A phenylalanine on a β-strand, with tyrosines and arginines nearby, is the landmark of this site on a carboxypeptidase regulatory-like domain-containing protein from Burkholderiaceae. The binder is a nanobody, numbered sequentially along its chain. All structures and outcomes here come from computation, and none has been measured.

Target sequence, possibly one domain of the protein: MRLKTVRYSTATALVATLVLTVSGHAFAQSPGLPPVETQGDISFVSGGIGHDEAEALRHDESQWPLSMGFFGPTADYLADVHVRIADSKGNEVMHADSRGPYMLVKLPPGSYTVYARYRTDEQHRAVNVAGNGHERVSFRFNVQ

Starting nanobody: EVQLVESGGGLVQAGGSLRLSCVASGITISTDPMAWYRQPPGNERDWVATILGDFTYYADSVKGRFTVSRDNAKNTLYLQMNSLEPEDTATYYCWDIWRQIWGQGTLVTVSS

In silico complex, binder last:
């Protein structure tokens, strides 16, 4: 019996994950930007494997409170970096795997710690997100 | 119009020193991770050095001889090269890692 369940699931999943719009002060997203994802109140996007995707991420970067870059020992570009962000109380507010050398995150103003792990190399950085500011953090991982 | 322009290359005898400059225009590089690469004649580009915030990193072949630095007031990246060897002969390029922009290159020739 192919009934309502299949259609119901498909429609719900697509609406939740593709587009974030900000009412009142809407920002246009560049063509070629990867899909924006959400976890609770946190929105993020990651990518930059292809030229057009990387250009879109760099073009939109200043519209995001936090941007991160992930690089290897010879300034090569990495993906599959395991990112975790904790608030000032130590509560985890986001975790995601990077999909390329860039990750952009929209999160409320405040103090955070970003944990980033590539294979066996884990690092952290303290970041301060201002209400109308932009913070950039670069990570270099010394692993194969 | 965004450009990275290297200068300071030339002919130098083994044991000598050179300082390369990479001047950025159309962008500000003060917060960008930056690197130096070199391409020996007939070979691929090889990584030389990276500057990322307050951290610097070097290829084993240049550790202790080369120093990467920047002057944010001049929007300029530097590579100080000491104790030069003939194997250091290459075209040297600066690379803005974040923006994915290459400079045009400057030739260094080290003669014995």
């Amino acid at each position: 019996m192919r009934l309502k369940t299949v259609r119901y699931s498909t429609a719900t999943a697509l609406v939740a994950t593709l587009v974030l719009t900000v009412s009142g002060h809407a920002f246009a997203q560049s063509p070629g930007l990867p899909p924006v994802e959400t976890q609770g109140d946190i929105s993020f996007v990651s990518g930059g494997i292809g030229h057009d995707e990387a250009e879109a991420l760099r073009h939109d970067e200043s519209q995001w409170p936090l941007s991160m870059g992930f690089f290897g020992p010879t300034a090569d570009y990495l993906a599959d970096v395991h990112v975790r962000i904790a608030d000032s109380k130590g509560n985890e507010v986001m975790h995601a795997d990077s999909r390329g050398p860039y990750m952009l995150v929209k999160l409320p103003p405040g103090s955070y710690t970003v944990y980033a792990r590539y294979r066996t190399d884990e690092q952290h950085r303290a970041v301060n997100v201002a209400g109308n500011g932009h913070e950039r953090v670069s990570f270099r991982f010394n692993v194969q | 119009e965004v450009q990275l322009v290297e200068s300071g290359g030339g002919l130098v005898q083994a044991g000598g020193s050179l300082r390369l400059s990479c001047v950025a225009s159309g962008i500000t590089i003060s917060t960008d991770p930056m690197a130096w690469y070199r391409q020996p004649p007939g070979n691929e580009r090889d990584w030389v050095a990276t500057i990322l915030g307050d951290f610097t990193y070097y290829a084993d072949s240049v550790k202790g001889r080369f120093t990467v630095s920047r002057d944010n007031a001049k929007n300029t990246l530097y590579l100080q090269m000491n104790s030069l060897e003939p194997e250091d002969t290459a075209t040297y390029y600066c690379w803005d890692i974040w923006r994915q922009i290459w400079g045009q290159g400057t030739l260094v020739t080290v003669s014995s």

At the start, the binder's CDR3 lies against the target's F71, Y77 and Y102. In CDR1, D32 forms a salt bridge with the target's R136, while CDR2 meets the target's S138 and R140. The binder's framework residues Y37 and W47 meet the target's loop at T74. Each variant is made from the best design so far and compared with it, and mutations are always in the binder.

Q: P33 in CDR1 rests against the target's F71, and Y57 in CDR2 against its R140. What does P33→K + Y57→F do?

A: The variant ranks far worse, and the starting design stays. It cannot be placed reliably on the target, so no new contacts can be read. Lysine may be unwelcome beside an aromatic ring and near arginines, but the loss of the tyrosine hydroxyl could also contribute.

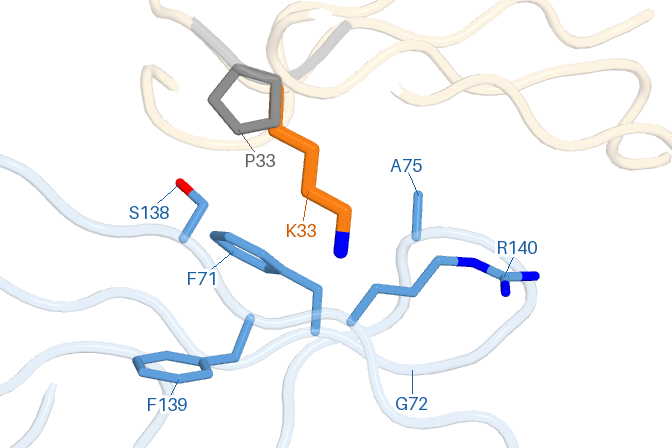
P33→K overlaid on the earlier pose near the target's F71, S138 and R140, with the old side chain gray, the new one orange and target residues blue. Only one of the repeated predictions is pictured each time, with dashes for its possible hydrogen bonds; a bond that most other predictions lack is treated as absent in the text.

Q: In CDR3, W98 lies against the target's E61, S67, M68, G69, F71, Y102 and R136, hydrogen bonding to E61 and, through its backbone, to Y102. Q100 touches the target's Y77 and hydrogen bonds to Y102. How does W98→D + Q100→A fare?

A: The predicted effect is strongly negative, with no dependable binding position, and the pair is dropped. Aspartate would leave most of the tryptophan's space empty and bring a negative charge near E61. Alanine gives up a hydrogen bond too, so the causes are not separated.

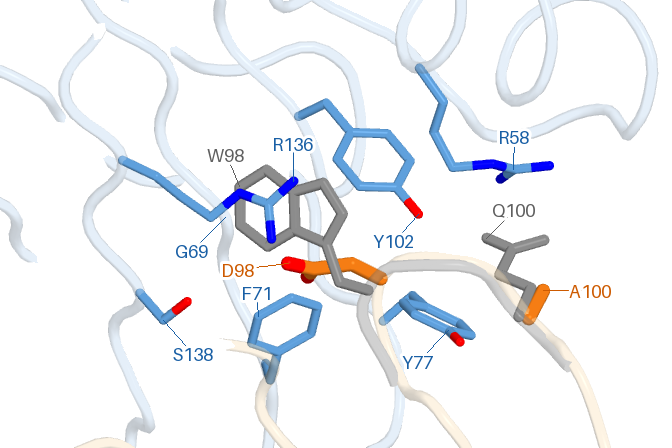
W98→D + Q100→A overlaid on the earlier pose, among the target's R58, F71, Y77, Y102 and R136.

Q: What about Q100→G alone, removing the side chain that meets the target's Y77 and Y102?

A: This ranks better and becomes the best design so far. G100 only grazes the target's R58 and Y77, but contacts appear elsewhere: the backbone of W98 hydrogen bonds to R58, and the binder's Y37 and W95 reach the target's K4, the former through a hydrogen bond. Glycine's small size and flexibility may let CDR3 settle more favorably.

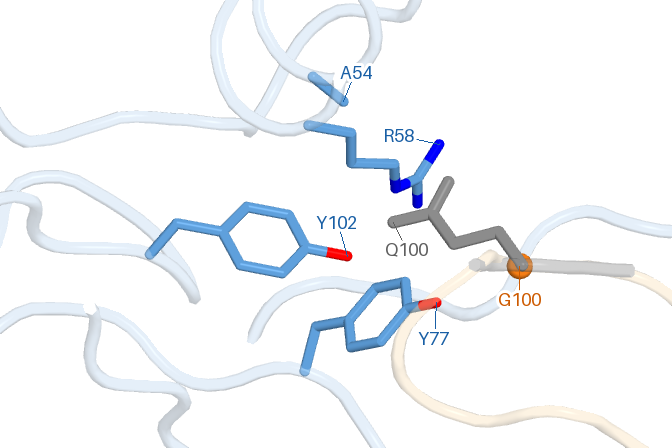
Q100→G with the target's A54, R58, Y77 and Y102.

Q: T31 in CDR1 only brushes the target's R136, while Y57 leans on its R140. What comes of T31→D + Y57→W?

A: The predicted effect is positive, and both mutations are carried forward. D31 still has only a faint contact with R136, and W57 remains against R140. A broader ring plausibly gives the arginine's flat, charged end more surface to stack on, though aspartate might add some attraction at a distance.

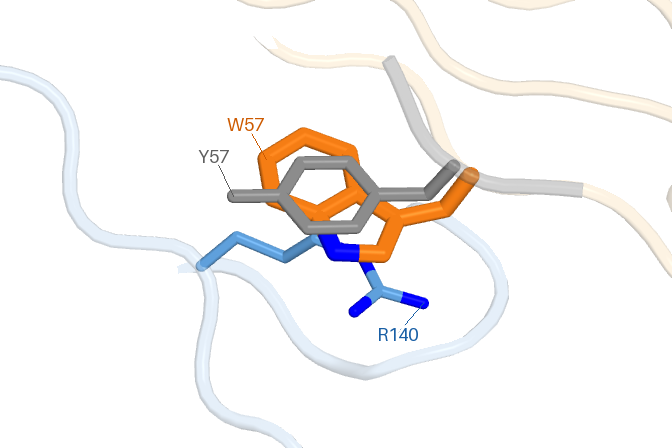
Y57→W beside the target's R140.

Q: P33 sits against the target's F71, and L52 in CDR2 against its S138. What happens with P33→D + L52→P?

A: The variant ranks far worse, with no trustworthy placement, and is set aside. Aspartate would put a charge against a nonpolar ring, while proline could distort the backbone of CDR2. Either might be enough.

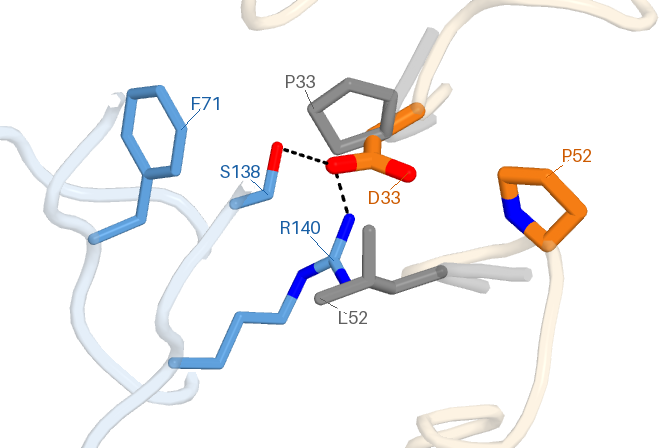
P33→D + L52→P with the target's F71, S138 and R140.

Q: D31 lies at the fringe of the target's R136, and L52 touches its S138. How does D31→N + L52→I compare?

A: It ranks better, so both mutations join the best design so far. N31 just brushes R136 and I52 rests on S138, much as before, which leaves the gain unexplained by contacts. Isoleucine's branched shape may suit the local backbone, but neither mutation is tested alone.

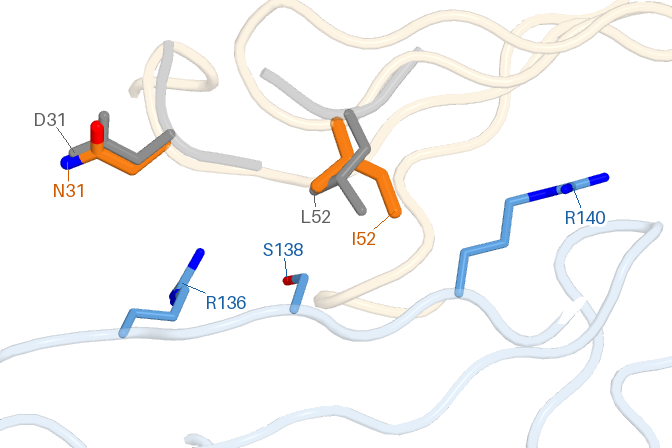
D31→N + L52→I with the target's R136, S138 and R140.

Q: W98 nestles among the target's E61, F71, Y102 and their neighbors. R99 hydrogen bonds through its backbone to the target's R58, but lies near the like-charged R136. What is the effect of W98→Q + R99→Y?

A: It is predicted to be strongly negative, and neither mutation is kept. The model finds no clear way to seat the nanobody. Any relief of charge repulsion is probably outweighed by losing the tryptophan's broad surface, which glutamine cannot supply.

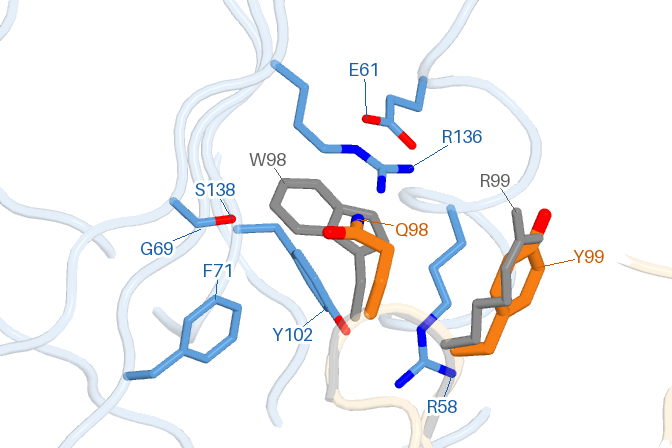
W98→Q + R99→Y overlaid on the earlier pose, with the target's R58, E61, F71, Y102 and R136.

Q: W57 lies against the target's R140, and W98 between its E61 and F71. Where does W57→Y + W98→M rank?

A: Far worse than the best design so far, which stays in place. The binding position becomes uncertain. Methionine is hydrophobic, but it has neither a flat ring nor a hydrogen bond donor for E61. That is a plausible cause, though the smaller ring at 57 may share the blame.

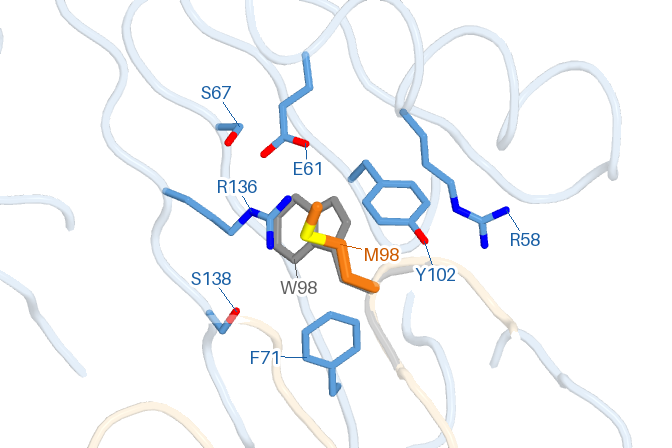
W98→M overlaid on the earlier pose, with the target's R58, E61, F71, Y102 and R136.

Q: And W57→Y by itself, at the contact with the target's R140?

A: This ranks worse, so W57 stays. Y57 still lies against R140, and the binder's I52 trades its contact with the target's S138 for one with R140. The comparison isolates a predicted preference for tryptophan, probably for its larger face, and suggests that it contributed to the earlier gain from T31→D + Y57→W.

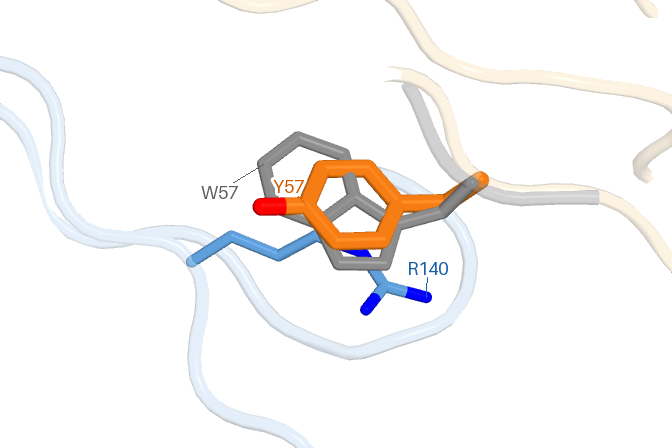
W57→Y beside the target's R140.

Q: P33 now touches the target's F71 and S138, while R99 has its backbone bonded to R58 and its charge near R136. What does P33→G + R99→N bring?

A: The predicted effect is large and negative, and the variant is discarded. G33 makes no lasting contact with the target, and N99 only skims R58 and Y77, without the backbone hydrogen bond. Losing proline's surface and stiffness, losing that bond, or both could outweigh removing the like charge.

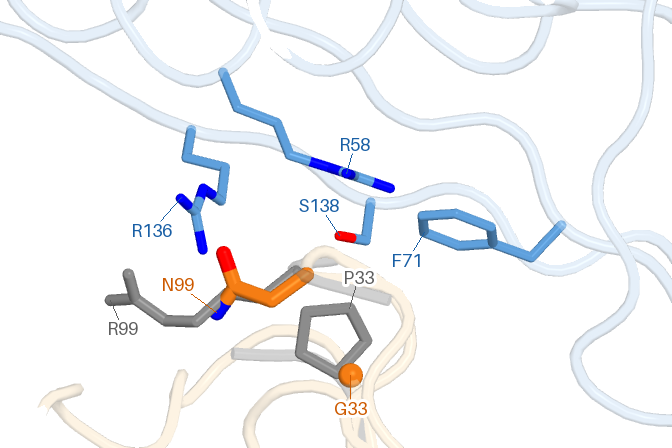
P33→G + R99→N with the target's R58, F71, R136 and S138.

Q: W95 in CDR3 rests against the target's Y77. What follows from W95→Y?

A: The variant ranks worse, and W95 is retained. Y95 makes a hydrogen bond to Y77 in place of the close packing. Broad contact between rings seems to be worth more here than a polar bond, for which water can compete.

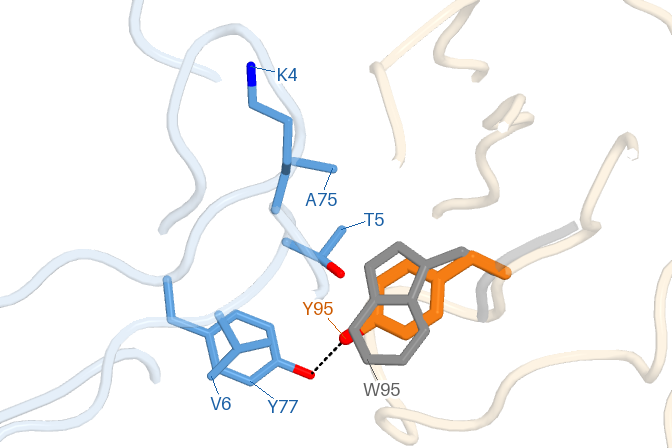
W95→Y with the target's K4, A75 and Y77.

Q: I52 touches the target's S138, and W98 sits among its E61, F71 and Y102. How does I52→F + W98→L turn out?

A: It ranks far worse and goes no further, with no convincing arrangement of the complex. Leucine keeps position 98 nonpolar but presumably cannot fill the same flat space, and its side chain cannot bond to E61. Phenylalanine may also crowd position 52.

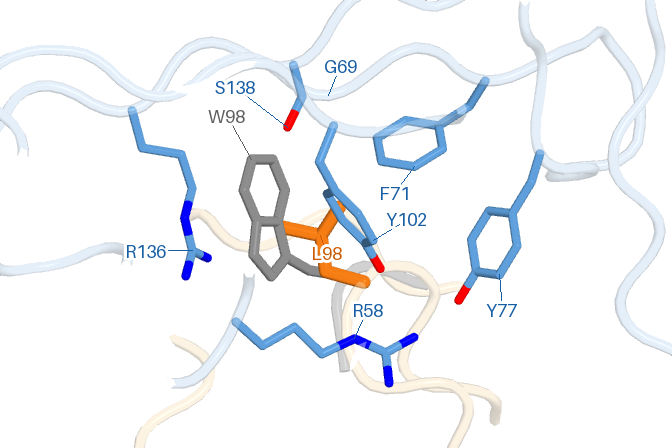
W98→L overlaid on the earlier pose, with the target's R58, G69, F71, Y102 and R136.

Q: P33 meets the target's F71 and S138, and W95 meets its Y77. What is predicted for P33→I + W95→Q?

A: A strongly negative effect, leaving the best design so far unchanged. I33 keeps the contact with F71 but loses S138, while Q95 leaves Y77 and only grazes the target's K4. The backbone of W98 also loses its hydrogen bond to R58. This fits a need for a large ring at 95, although isoleucine may disturb CDR1 as well.

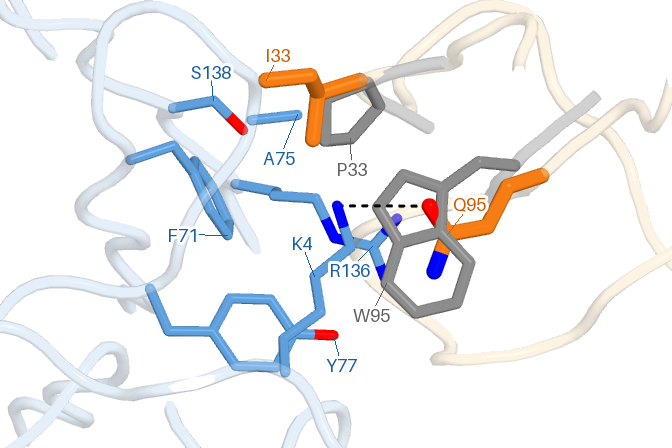
P33→I + W95→Q with the target's K4, F71, Y77 and S138.

Q: I97 in CDR3 fits against the target's F71, A75 and Y77, with a backbone hydrogen bond to Y77, and W57 covers R140. What about W57→Y + I97→K?

A: This variant ranks far worse, has no reliable binding position and is rejected. W57→Y alone costs less and leaves the nanobody seated, so lysine probably does much of the damage by bringing a charge into a nonpolar patch.

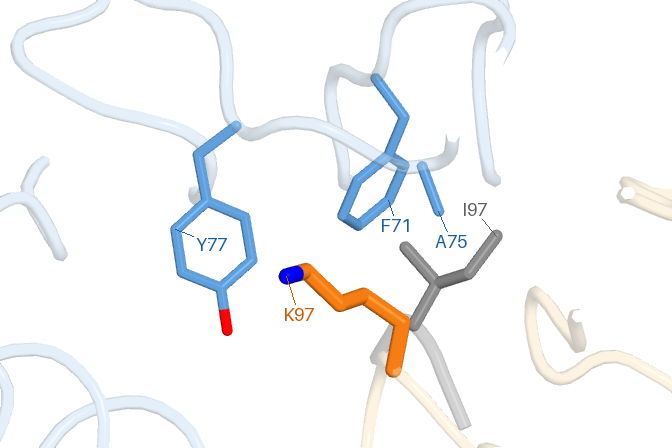
I97→K with the target's F71, A75 and Y77.

Q: W95 lies on the target's Y77, and W98 against its E61, F71 and Y102. How does W95→L + W98→Q do?

A: The predicted effect is heavily negative, and both tryptophans stay. No well-defined complex emerges. CDR3 probably loses too much aromatic surface, but the pair does not show how much each mutation costs.

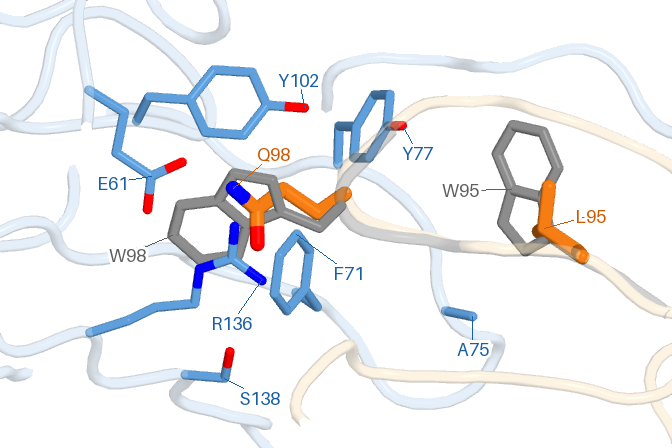
W95→L + W98→Q overlaid on the earlier pose, with the target's E61, F71, Y77 and Y102.

Q: What does W98→M do alone, replacing the side chain that hydrogen bonds to the target's E61 and lies against F71 and Y102?

A: It ranks far worse and is not kept. This mutation by itself leaves the nanobody without a dependable placement. Hydrophobicity alone appears insufficient: the position likely needs the size and shape of the indole ring, and perhaps its NH. That would also fit the paired variants with aspartate, glutamine or leucine here.

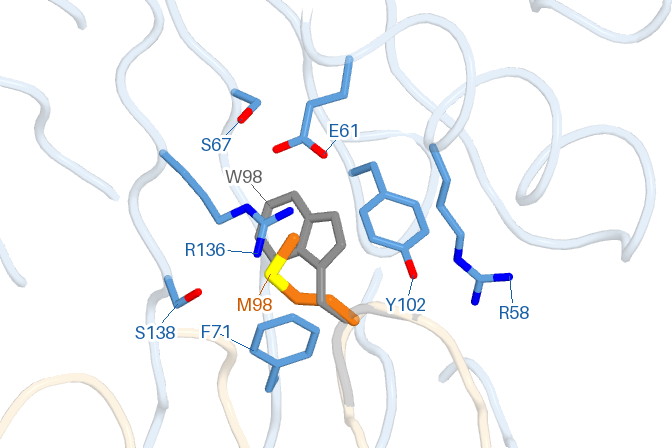
W98→M overlaid on the earlier pose, with the target's E61, S67, F71, Y102 and R136.

Q: R99 bonds through its backbone to the target's R58 and sits near R136, while G100 lightly touches R58 and Y77. What is the result of R99→K + G100→K?

A: The variant ranks far worse, its position on the target is unresolved, and it is dropped. Lysine at 99 keeps the existing charge. Lysine at 100 adds another near R58 and restores bulk where removing it helped, making it the likelier, though unproven, cause.

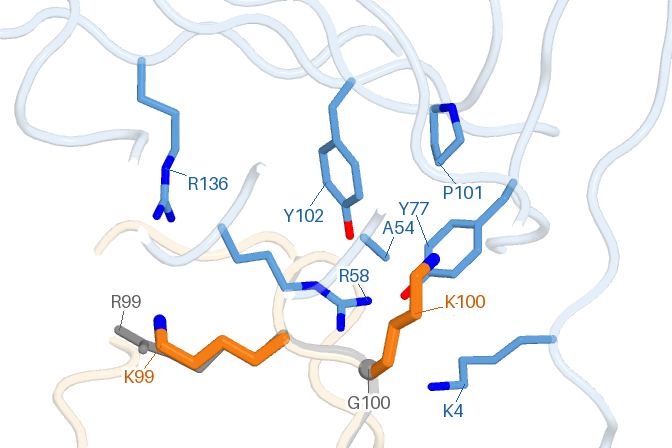
R99→K + G100→K overlaid on the earlier pose, with the target's R58, Y77, Y102 and R136.

The best design overall carries T31→N + L52→I + Y57→W + Q100→G. It ranks far better than the start, and its interface is predicted with confidence.

Final nanobody: EVQLVESGGGLVQAGGSLRLSCVASGITISNDPMAWYRQPPGNERDWVATIIGDFTWYADSVKGRFTVSRDNAKNTLYLQMNSLEPEDTATYYCWDIWRGIWGQGTLVTVSS

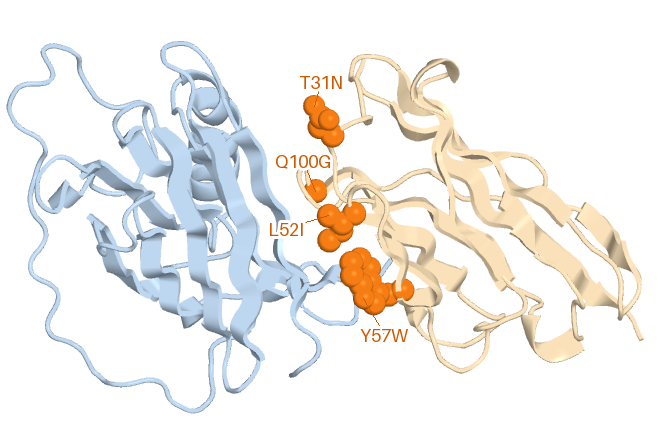
The final complex, with the target pale blue, the binder pale orange and side chains that differ from the start as orange spheres.

For this target, the predictions favor a nanobody whose aromatic and nonpolar CDR3 carries the interface. The clearest preference is for tryptophan at 98, against the target's F71 and Y102 and hydrogen bonded to E61. Tryptophan also beats tyrosine at 95, against the target's Y77, and at 57, against its R140. Position 97 appears to need a nonpolar side chain such as isoleucine, and glycine is favored over glutamine at 100.

Around that core, the predictions support keeping P33 against the target's F71 and keeping R99 despite its like-charged neighbor, although both are only changed in pairs. I52 and N31 are favored together. The binder's D32 salt bridge and the framework contacts of Y37 and W47 are present in both the starting and final designs but go untested. The changes to avoid, by these predictions, are shrinking the interface tryptophans and, less certainly, placing charges against the target's F71 or adding bulk and positive charge at binder position 100.